An isoleucine on a helix of the target, a Uma2 family endonuclease from Nocardioides, offers a branched, water-repelling surface to the third helix of a 90-residue minibinder. All structures and binding effects here are computed, not measured.

Target sequence: MSVAIQPGDIRPSDEAQRFPMTWEEYLEADVVPSEYYEGALVVAAQPSQRHQNIEFRLQMILHQHVAPGTQVTRGWGWIPSGVREEVGPDLMVHDVTDEQRALSGTPHLIVEIVSTNRARDMIAKVQRYAAWGAPCYWIVDPRDHEVVTMDLVDGIYVQTARFTSGQATLRYGEVEVPVDVDALLA

Starting binder: QLAFDAGDMTQEEIIEALLDIQDNLVAALNGDDDDDDDDDDDDDDEEVEAFFEYIDSDDVDDDDSEISIEALILKSQYDYLIKKLEELQQ

The two are predicted to dock like this:
Amino acid sequence: MSVAIQPGDIRPSDEAQRFPMTWEEYLEADVVPSEYYEGALVVAAQPSQRHQNIEFRLQMILHQHVAPGTQVTRGWGWIPSGVREEVGPDLMVHDVTDEQRALSGTPHLIVEIVSTNRARDMIAKVQRYAAWGAPCYWIVDPRDHEVVTMDLVDGIYVQTARFTSGQATLRYGEVEVPVDVDALLA
Amino acid sequence: QLAFDAGDMTQEEIIEALLDIQDNLVAALNGDDDDDDDDDDDDDDEEVEAFFEYIDSDDVDDDDSEISIEALILKSQYDYLIKKLEELQQ
């Protein structure tokens, strides 16, 4: 039986939409971009122009600074090996790979740019990033005009820095990424 | 210091981390900066409990801009550590 949800059934919305289904139904539906966790297809709210501009600026900055043998992807999925869930962070930095559908390895960095989010969806995703071992996590929050960096320590993310203006050096692992916070969040 | 014993926190270490998270939640829920007004500390535990009840409820508003990202991260850490503590107490 094919999945009841078709691409045309999904409409732009300011809120995330959830469609209960099995993992197998999710994979067959092949709705891209999308996420699957807690037994449901999750389709993100339509991103604002500001969100898209911040995402683009940060992707370009990261592209210039990532370590050799790694790359930054935008809106690409992560399905860790053996896991029957998929998350799609705004940006990931990971080893160069020939995989097309989704990353199966562990990214070096996950970045989320806050817009209109369901609080429980954000919590659920952060818990997954930690449980699946992503060592570094950045939160870019234009609402509060801040960027927060976090490292995974003992299964939980610990804040390593918070920047609210001016020139900053963001870090993941041994990589330093100079950023003008005001220009990024403009 | 190496994170050699990562994920092997003792029950006492977990409890201390949970208390720290609650303190940080109080600060995050009271405003943009941590300027501790300590004349009404008894209400702080109730505020954290109310926040947890709201976040865990079916009524949580996705567009609630008053919910800070810091508070959401602290909630996620709290949930993880509670689960870990329950596993140790079995």

That target isoleucine is I123. Each trial modifies the incumbent, the best design so far, and is compared with it. Substitutions always belong to the binder and carry forward only when the incumbent is replaced.

## Trial 1

Problem: Are D63→H, D64→L and S65→D together affinity-enhancing, affinity-reducing or affinity-neutral?

Solution: Affinity-reducing, by prediction. In this binder loop, H63 gives up packing against target T116, while D65 takes it over and gains a backbone hydrogen bond with target R143. L64 only grazes target A119. The pose shifts, parting binder D62 from target R118 and binder I69 from target M122. No single substitution can be blamed.

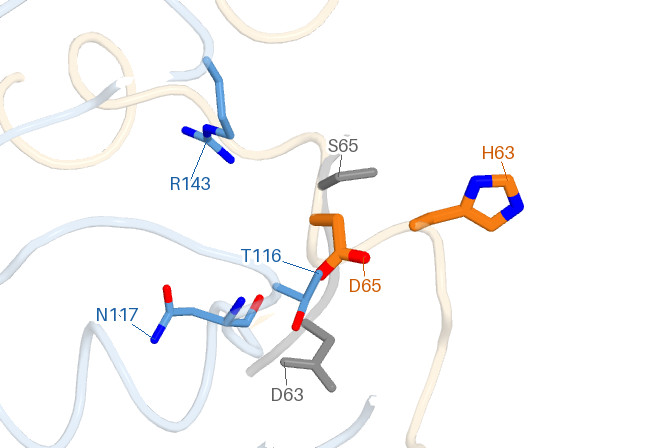
S65→D and D63→H near target T116, N117 and R143, with the old binder overlaid on the new pose, old side chains gray, new ones orange and target residues blue. Throughout, dashed lines are the polar contacts of just the one model drawn; the text counts only contacts that most of the models share.

## Trial 2

Problem: Does the L72→F variant hold the target more tightly?

Solution: Seemingly not; its predicted grip loosens. L72, on the binder's third helix, rests against target A119, M122 and I123. Phenylalanine yields no reliable pose, suggesting that its ring is too bulky for this hydrophobic patch.

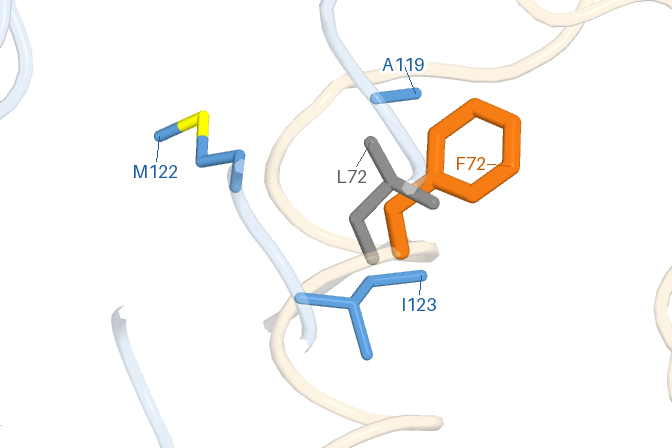
L72→F with target A119, M122 and I123.

## Trial 3

Problem: Could E70→D cost the binder some grip?

Solution: No, the modelled grip stays about as before. This third-helix glutamate has no lasting target contact. The shorter aspartate forms a salt bridge with target R162, but without evident benefit, so the incumbent stays.

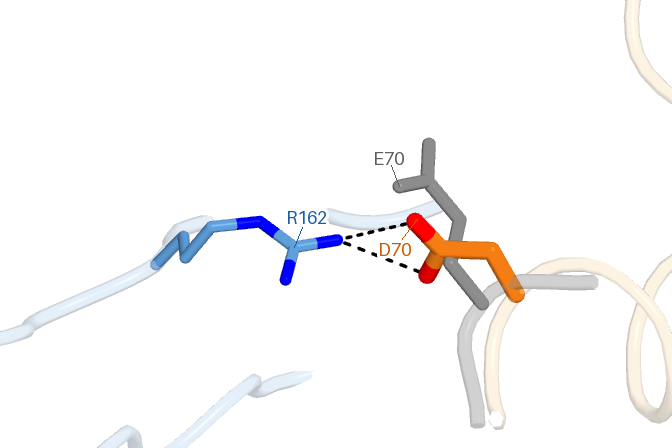
E70→D with target R162.

## Trial 4

Problem: Will K84→V let the binder engage more strongly?

Solution: No, about as strongly, by computation. Neither residue steadily touches the target from this spot late in the third helix. Elsewhere, new hydrogen bonds from binder D63 and S76 may offset binder Y80's lost packing against target G155 and I156.

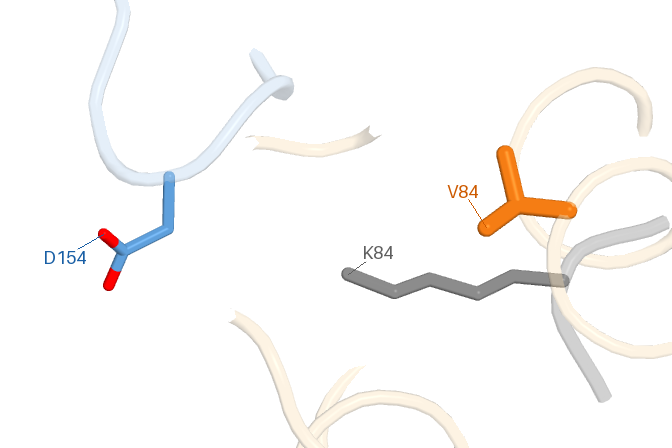
K84→V with target D154.

## Trial 5

Problem: Do V60→E, S68→G and Y80→H enhance affinity, reduce it or leave it alone?

Solution: Predicted affinity is about unchanged. In the binder's loop, E60 gains a salt bridge with target R118 and G68 brushes target R143. On the third helix, H80 keeps tyrosine's contacts with target G155 and I156. The pose shifts and binder D62 loses R118, so one acid may simply replace another.

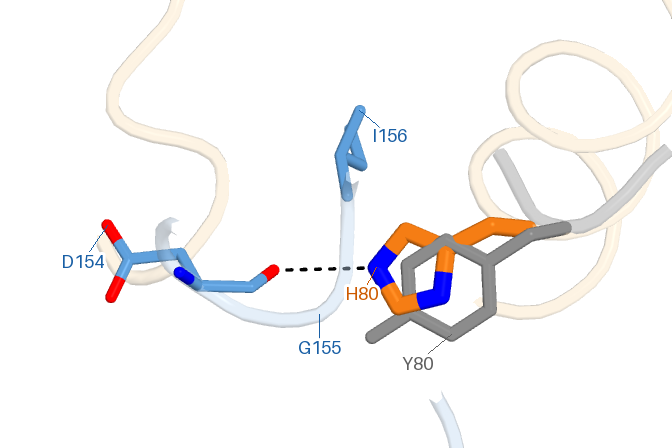
Y80→H with target D154, G155 and I156.

## Trial 6

Problem: With A6→I, G7→K and S57→G, does the binder hold on more tightly?

Solution: Seemingly yes, by prediction, and this becomes the incumbent. All three sit in binder loops. I6 keeps alanine's contact with target D154 and also reaches hydrophobic I156. G57 forms a backbone hydrogen bond with target R120, which serine only brushes, while K7 finds no steady partner.

The pose shifts, bringing binder L2 onto target I156 and binder I55 onto target A119, although binder D62 loses its salt bridge. Added nonpolar packing plausibly helps, but the credit belongs to the set.

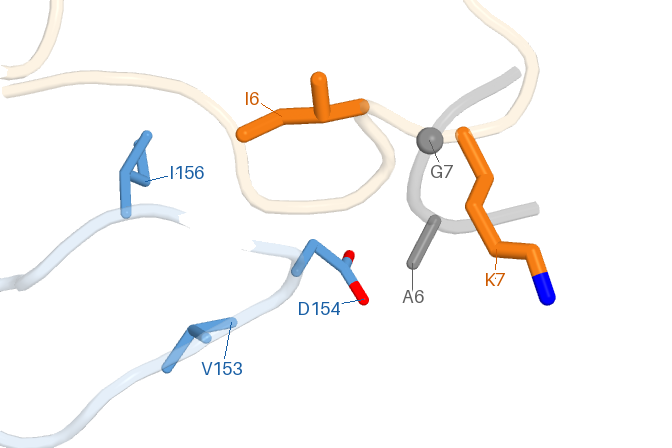
A6→I and G7→K with target V153, D154 and I156, the old binder overlaid on the new pose.

## Trial 7

Problem: Could L2→F, D58→N and E66→K weaken the hold?

Solution: No, the expected hold stays similar. Among these loop residues, F2 lies against target I156 as leucine does, and N58 loses only a glancing contact with target R120. K66 settles against target R143, where repulsion between positive charges may cancel the added packing.

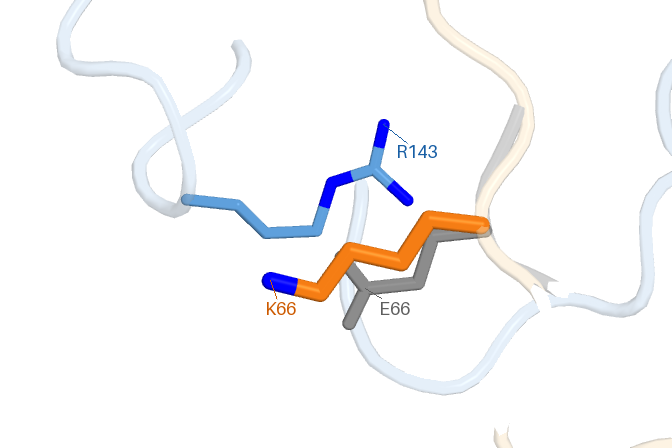
E66→K with target R143.

## Trial 8

Problem: Will I55→T, I73→M and Q77→D strengthen engagement?

Solution: No, predicted engagement weakens. On the binder's second helix, T55 keeps target I123 but loses A119. On the third, M73 still meets target M150, whereas D77 loses glutamine's packing against target I156 and its hydrogen bond to the target's Y157 backbone. Aspartate is shorter and lacks an amide donor, a plausible cause that is not isolated here.

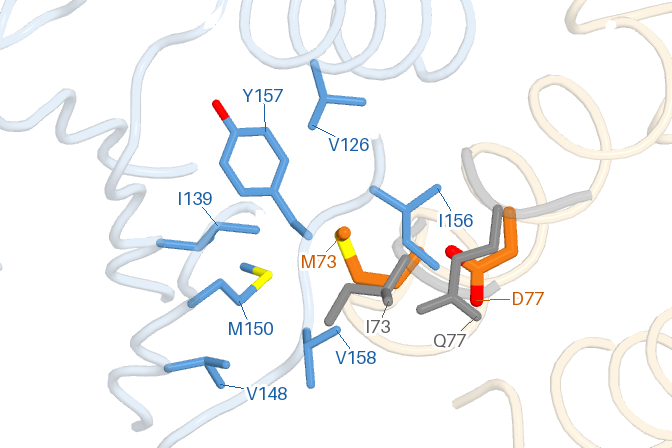
I73→M and Q77→D with target residues including M150, I156 and Y157.

## Trial 9

Problem: Is the combination of D64→E, I73→V and K84→R affinity-enhancing, affinity-reducing or affinity-neutral?

Solution: Affinity-reducing, as modelled. Loop residue E64 merely skims target N117, and R84 remains without a steady partner. The smaller V73 still meets target M150, but the pose shifts: binder L2 leaves target I156, and binder I55 and I67 leave target A119. These indirect losses may explain the decline.

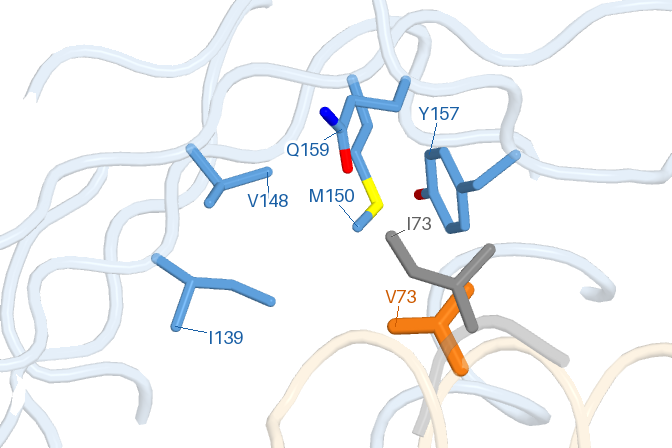
I73→V with target residues including I139, V148 and M150.

## Trial 10

Problem: Does the variant with I6→R, D59→E and L72→W cling more tightly?

Solution: Seemingly not; its computed grip loosens. R6 loses isoleucine's packing against target D154 and I156, and loop position 59 stays unengaged. In a shifted pose, W72 keeps target I123 but trades M122 and V126 for A119. Both the charge at 6 and the bulk at 72 could disrupt nonpolar packing.

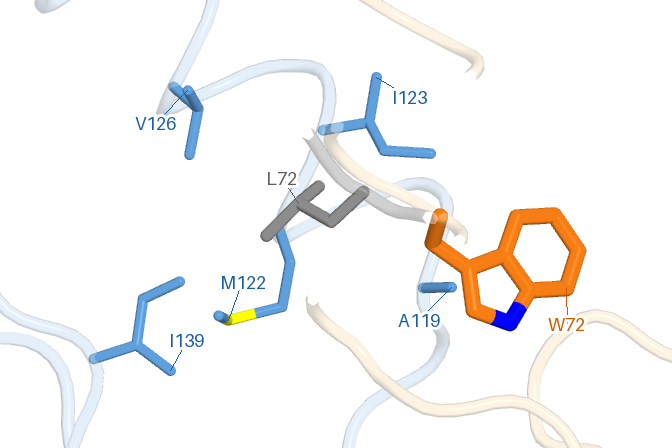
L72→W with target A119, M122, I123, V126 and I139.

## Trial 11

Problem: Could D64→E alone cost some grip?

Solution: No, the predicted grip is much as before. Neither acid holds a steady target contact, and binder L2 slips off target I156 at no apparent cost. This points toward the other substitutions in trial 9, or their combination, as the trouble there.

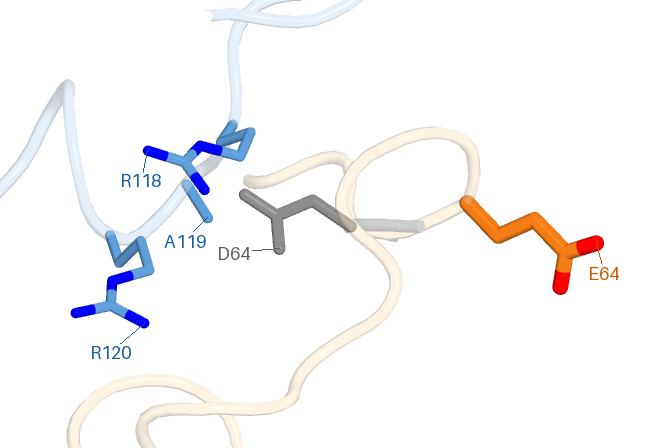
D64→E with target R118, A119 and R120.

## Trial 12

Problem: Will L72→A let the binder engage more strongly?

Solution: Yes, more strongly by prediction, making this the incumbent. Alanine still touches target M122 and I123, though it gives up V126. Binder E66 gains packing against target N117 and a salt bridge with target R143, while binder I67 and I69 lose some contacts. Given the results with phenylalanine and tryptophan, a small side chain probably lets the helix seat more comfortably.

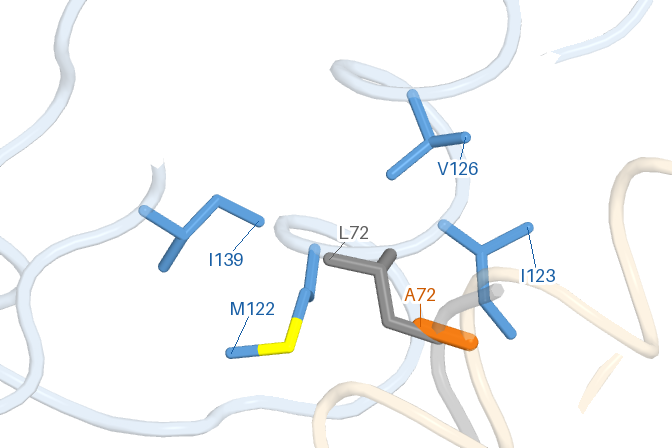
L72→A with target M122, I123, V126 and I139.

## Trial 13

Problem: Do D5→N, E66→Y and I67→V count as affinity-enhancing, affinity-reducing or affinity-neutral?

Solution: Affinity-enhancing, by computation, and all three loop substitutions join the incumbent. N5 replaces a negative charge near target D154 with a backbone hydrogen bond to it. Y66 gives up the salt bridge to target R143 but lies against R143 and D144, hydrogen bonding to the latter.

V67 keeps target A119, exchanges I123 for M122, and makes its backbone hydrogen bond with R143 instead of N117. Binder S65 now pairs with the target's N117 backbone, and binder D63 forms a salt bridge with target R118. Reduced repulsion at position 5 and a better-fitting loop may both contribute.

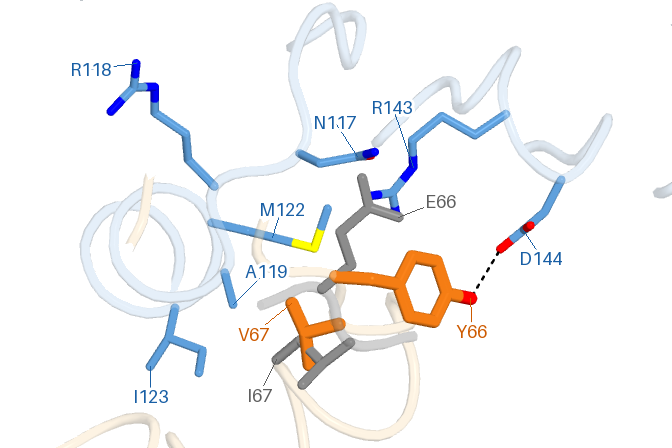
E66→Y and I67→V with target residues including A119, M122, R143 and D144.

## Trial 14

Problem: With D39→V, E70→D and I73→V, does the binder hold on more tightly?

Solution: Seemingly not; its predicted grip loosens greatly. No dependable pose emerges, so new contacts cannot explain why. In the incumbent, loop residue D39 and helical E70 lack steady partners, while I73 rests on target M150. Since E70→D is neutral alone in an earlier design, shortening I73 is a suspect, though D39→V is untested alone.

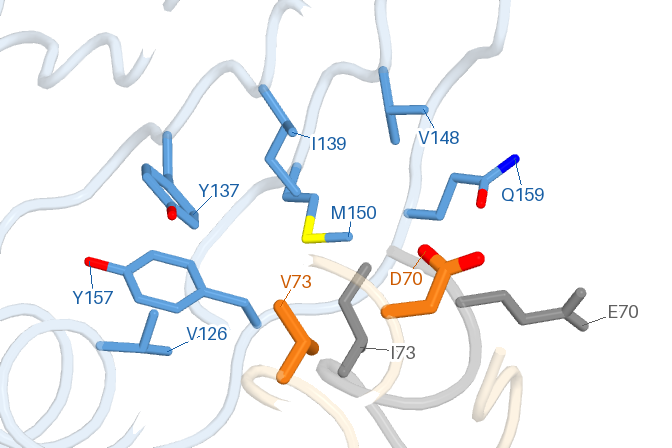
I73→V and E70→D with target residues including I139, V148 and M150.

## Trial 15

Problem: Could K7→S, A72→Y and I73→T cost the binder some grip?

Solution: Yes, the modelled grip loosens sharply, and the binder cannot be placed with confidence. The incumbent's K7 only grazes target D154, but A72 and I73 meet target M122, I123 and M150. Tyrosine may crowd this patch and polar threonine may suit it poorly, though their effects are not separated.

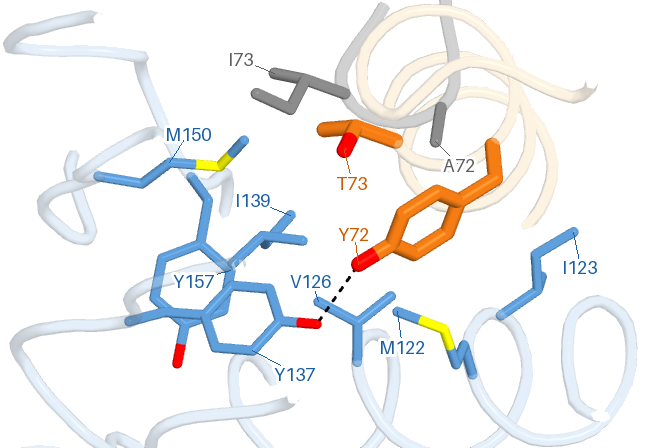
A72→Y and I73→T with target residues including M122, I123 and M150.

## Trial 16

Problem: Will D62→M, V67→M and Q77→T let the binder engage more strongly?

Solution: No, far less strongly by prediction, with no trustworthy pose to inspect. The incumbent's D62 only skims target N117 and R118, whereas V67 fits against target A119 and M122, and Q77 reaches target I156 and Y157. Methionine may be too long at 67, or threonine too short at 77.

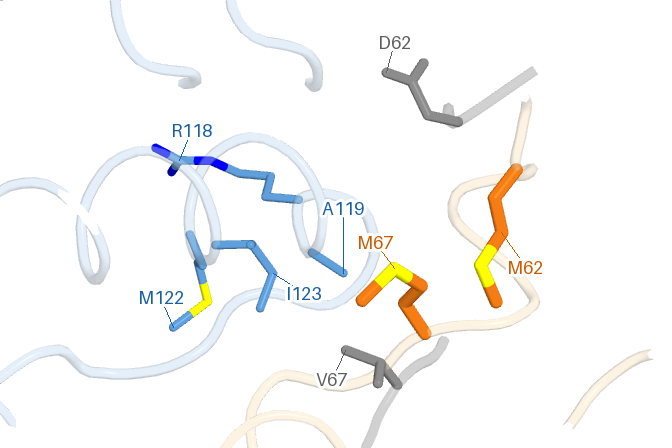
V67→M and D62→M with target R118, A119, M122 and I123.

## What does this target want?

The best design comes from trial 13 and is predicted to bind far better than the start, with a confidently modelled interface. It carries D5→N, A6→I, G7→K, S57→G, E66→Y, I67→V and L72→A.

Final binder: QLAFNIKDMTQEEIIEALLDIQDNLVAALNGDDDDDDDDDDDDDDEEVEAFFEYIDGDDVDDDDSYVSIEAAILKSQYDYLIKKLEELQQ

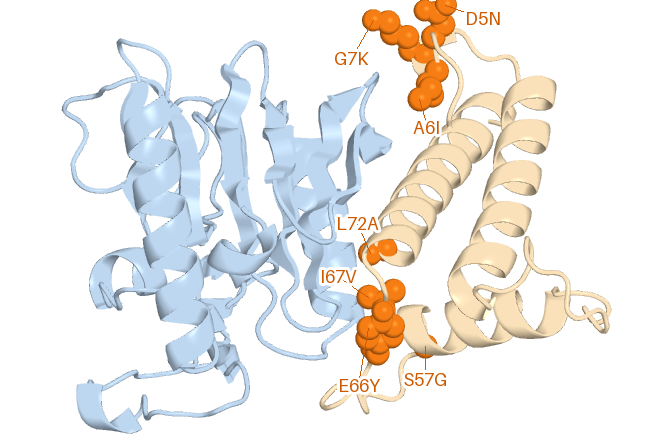
The whole final complex, with the target pale blue, the binder pale orange and side chains that differ from the start as orange spheres.

The predictions favor a binder helix with a closely fitted nonpolar face: I69 against target M122, I139 and V148, a small alanine at 72 against target M122 and I123, and isoleucine at 73 against target M150. Glutamine at 77 adds a hydrogen bond to the target's Y157 backbone.

In the binder's loops, where the gains come in groups, they favor neutral N5 and hydrophobic I6 beside target D154 and I156, glycine at 57 beside target R120, tyrosine at 66 against target R143 and D144, and compact valine at 67. Binder S65 pairs with the target's backbone from N117 to A119.

The predictions most clearly disfavor an aromatic ring at 72. Replacing I73 or Q77 also looks risky, since every variant that does so fares worse, although always alongside other substitutions.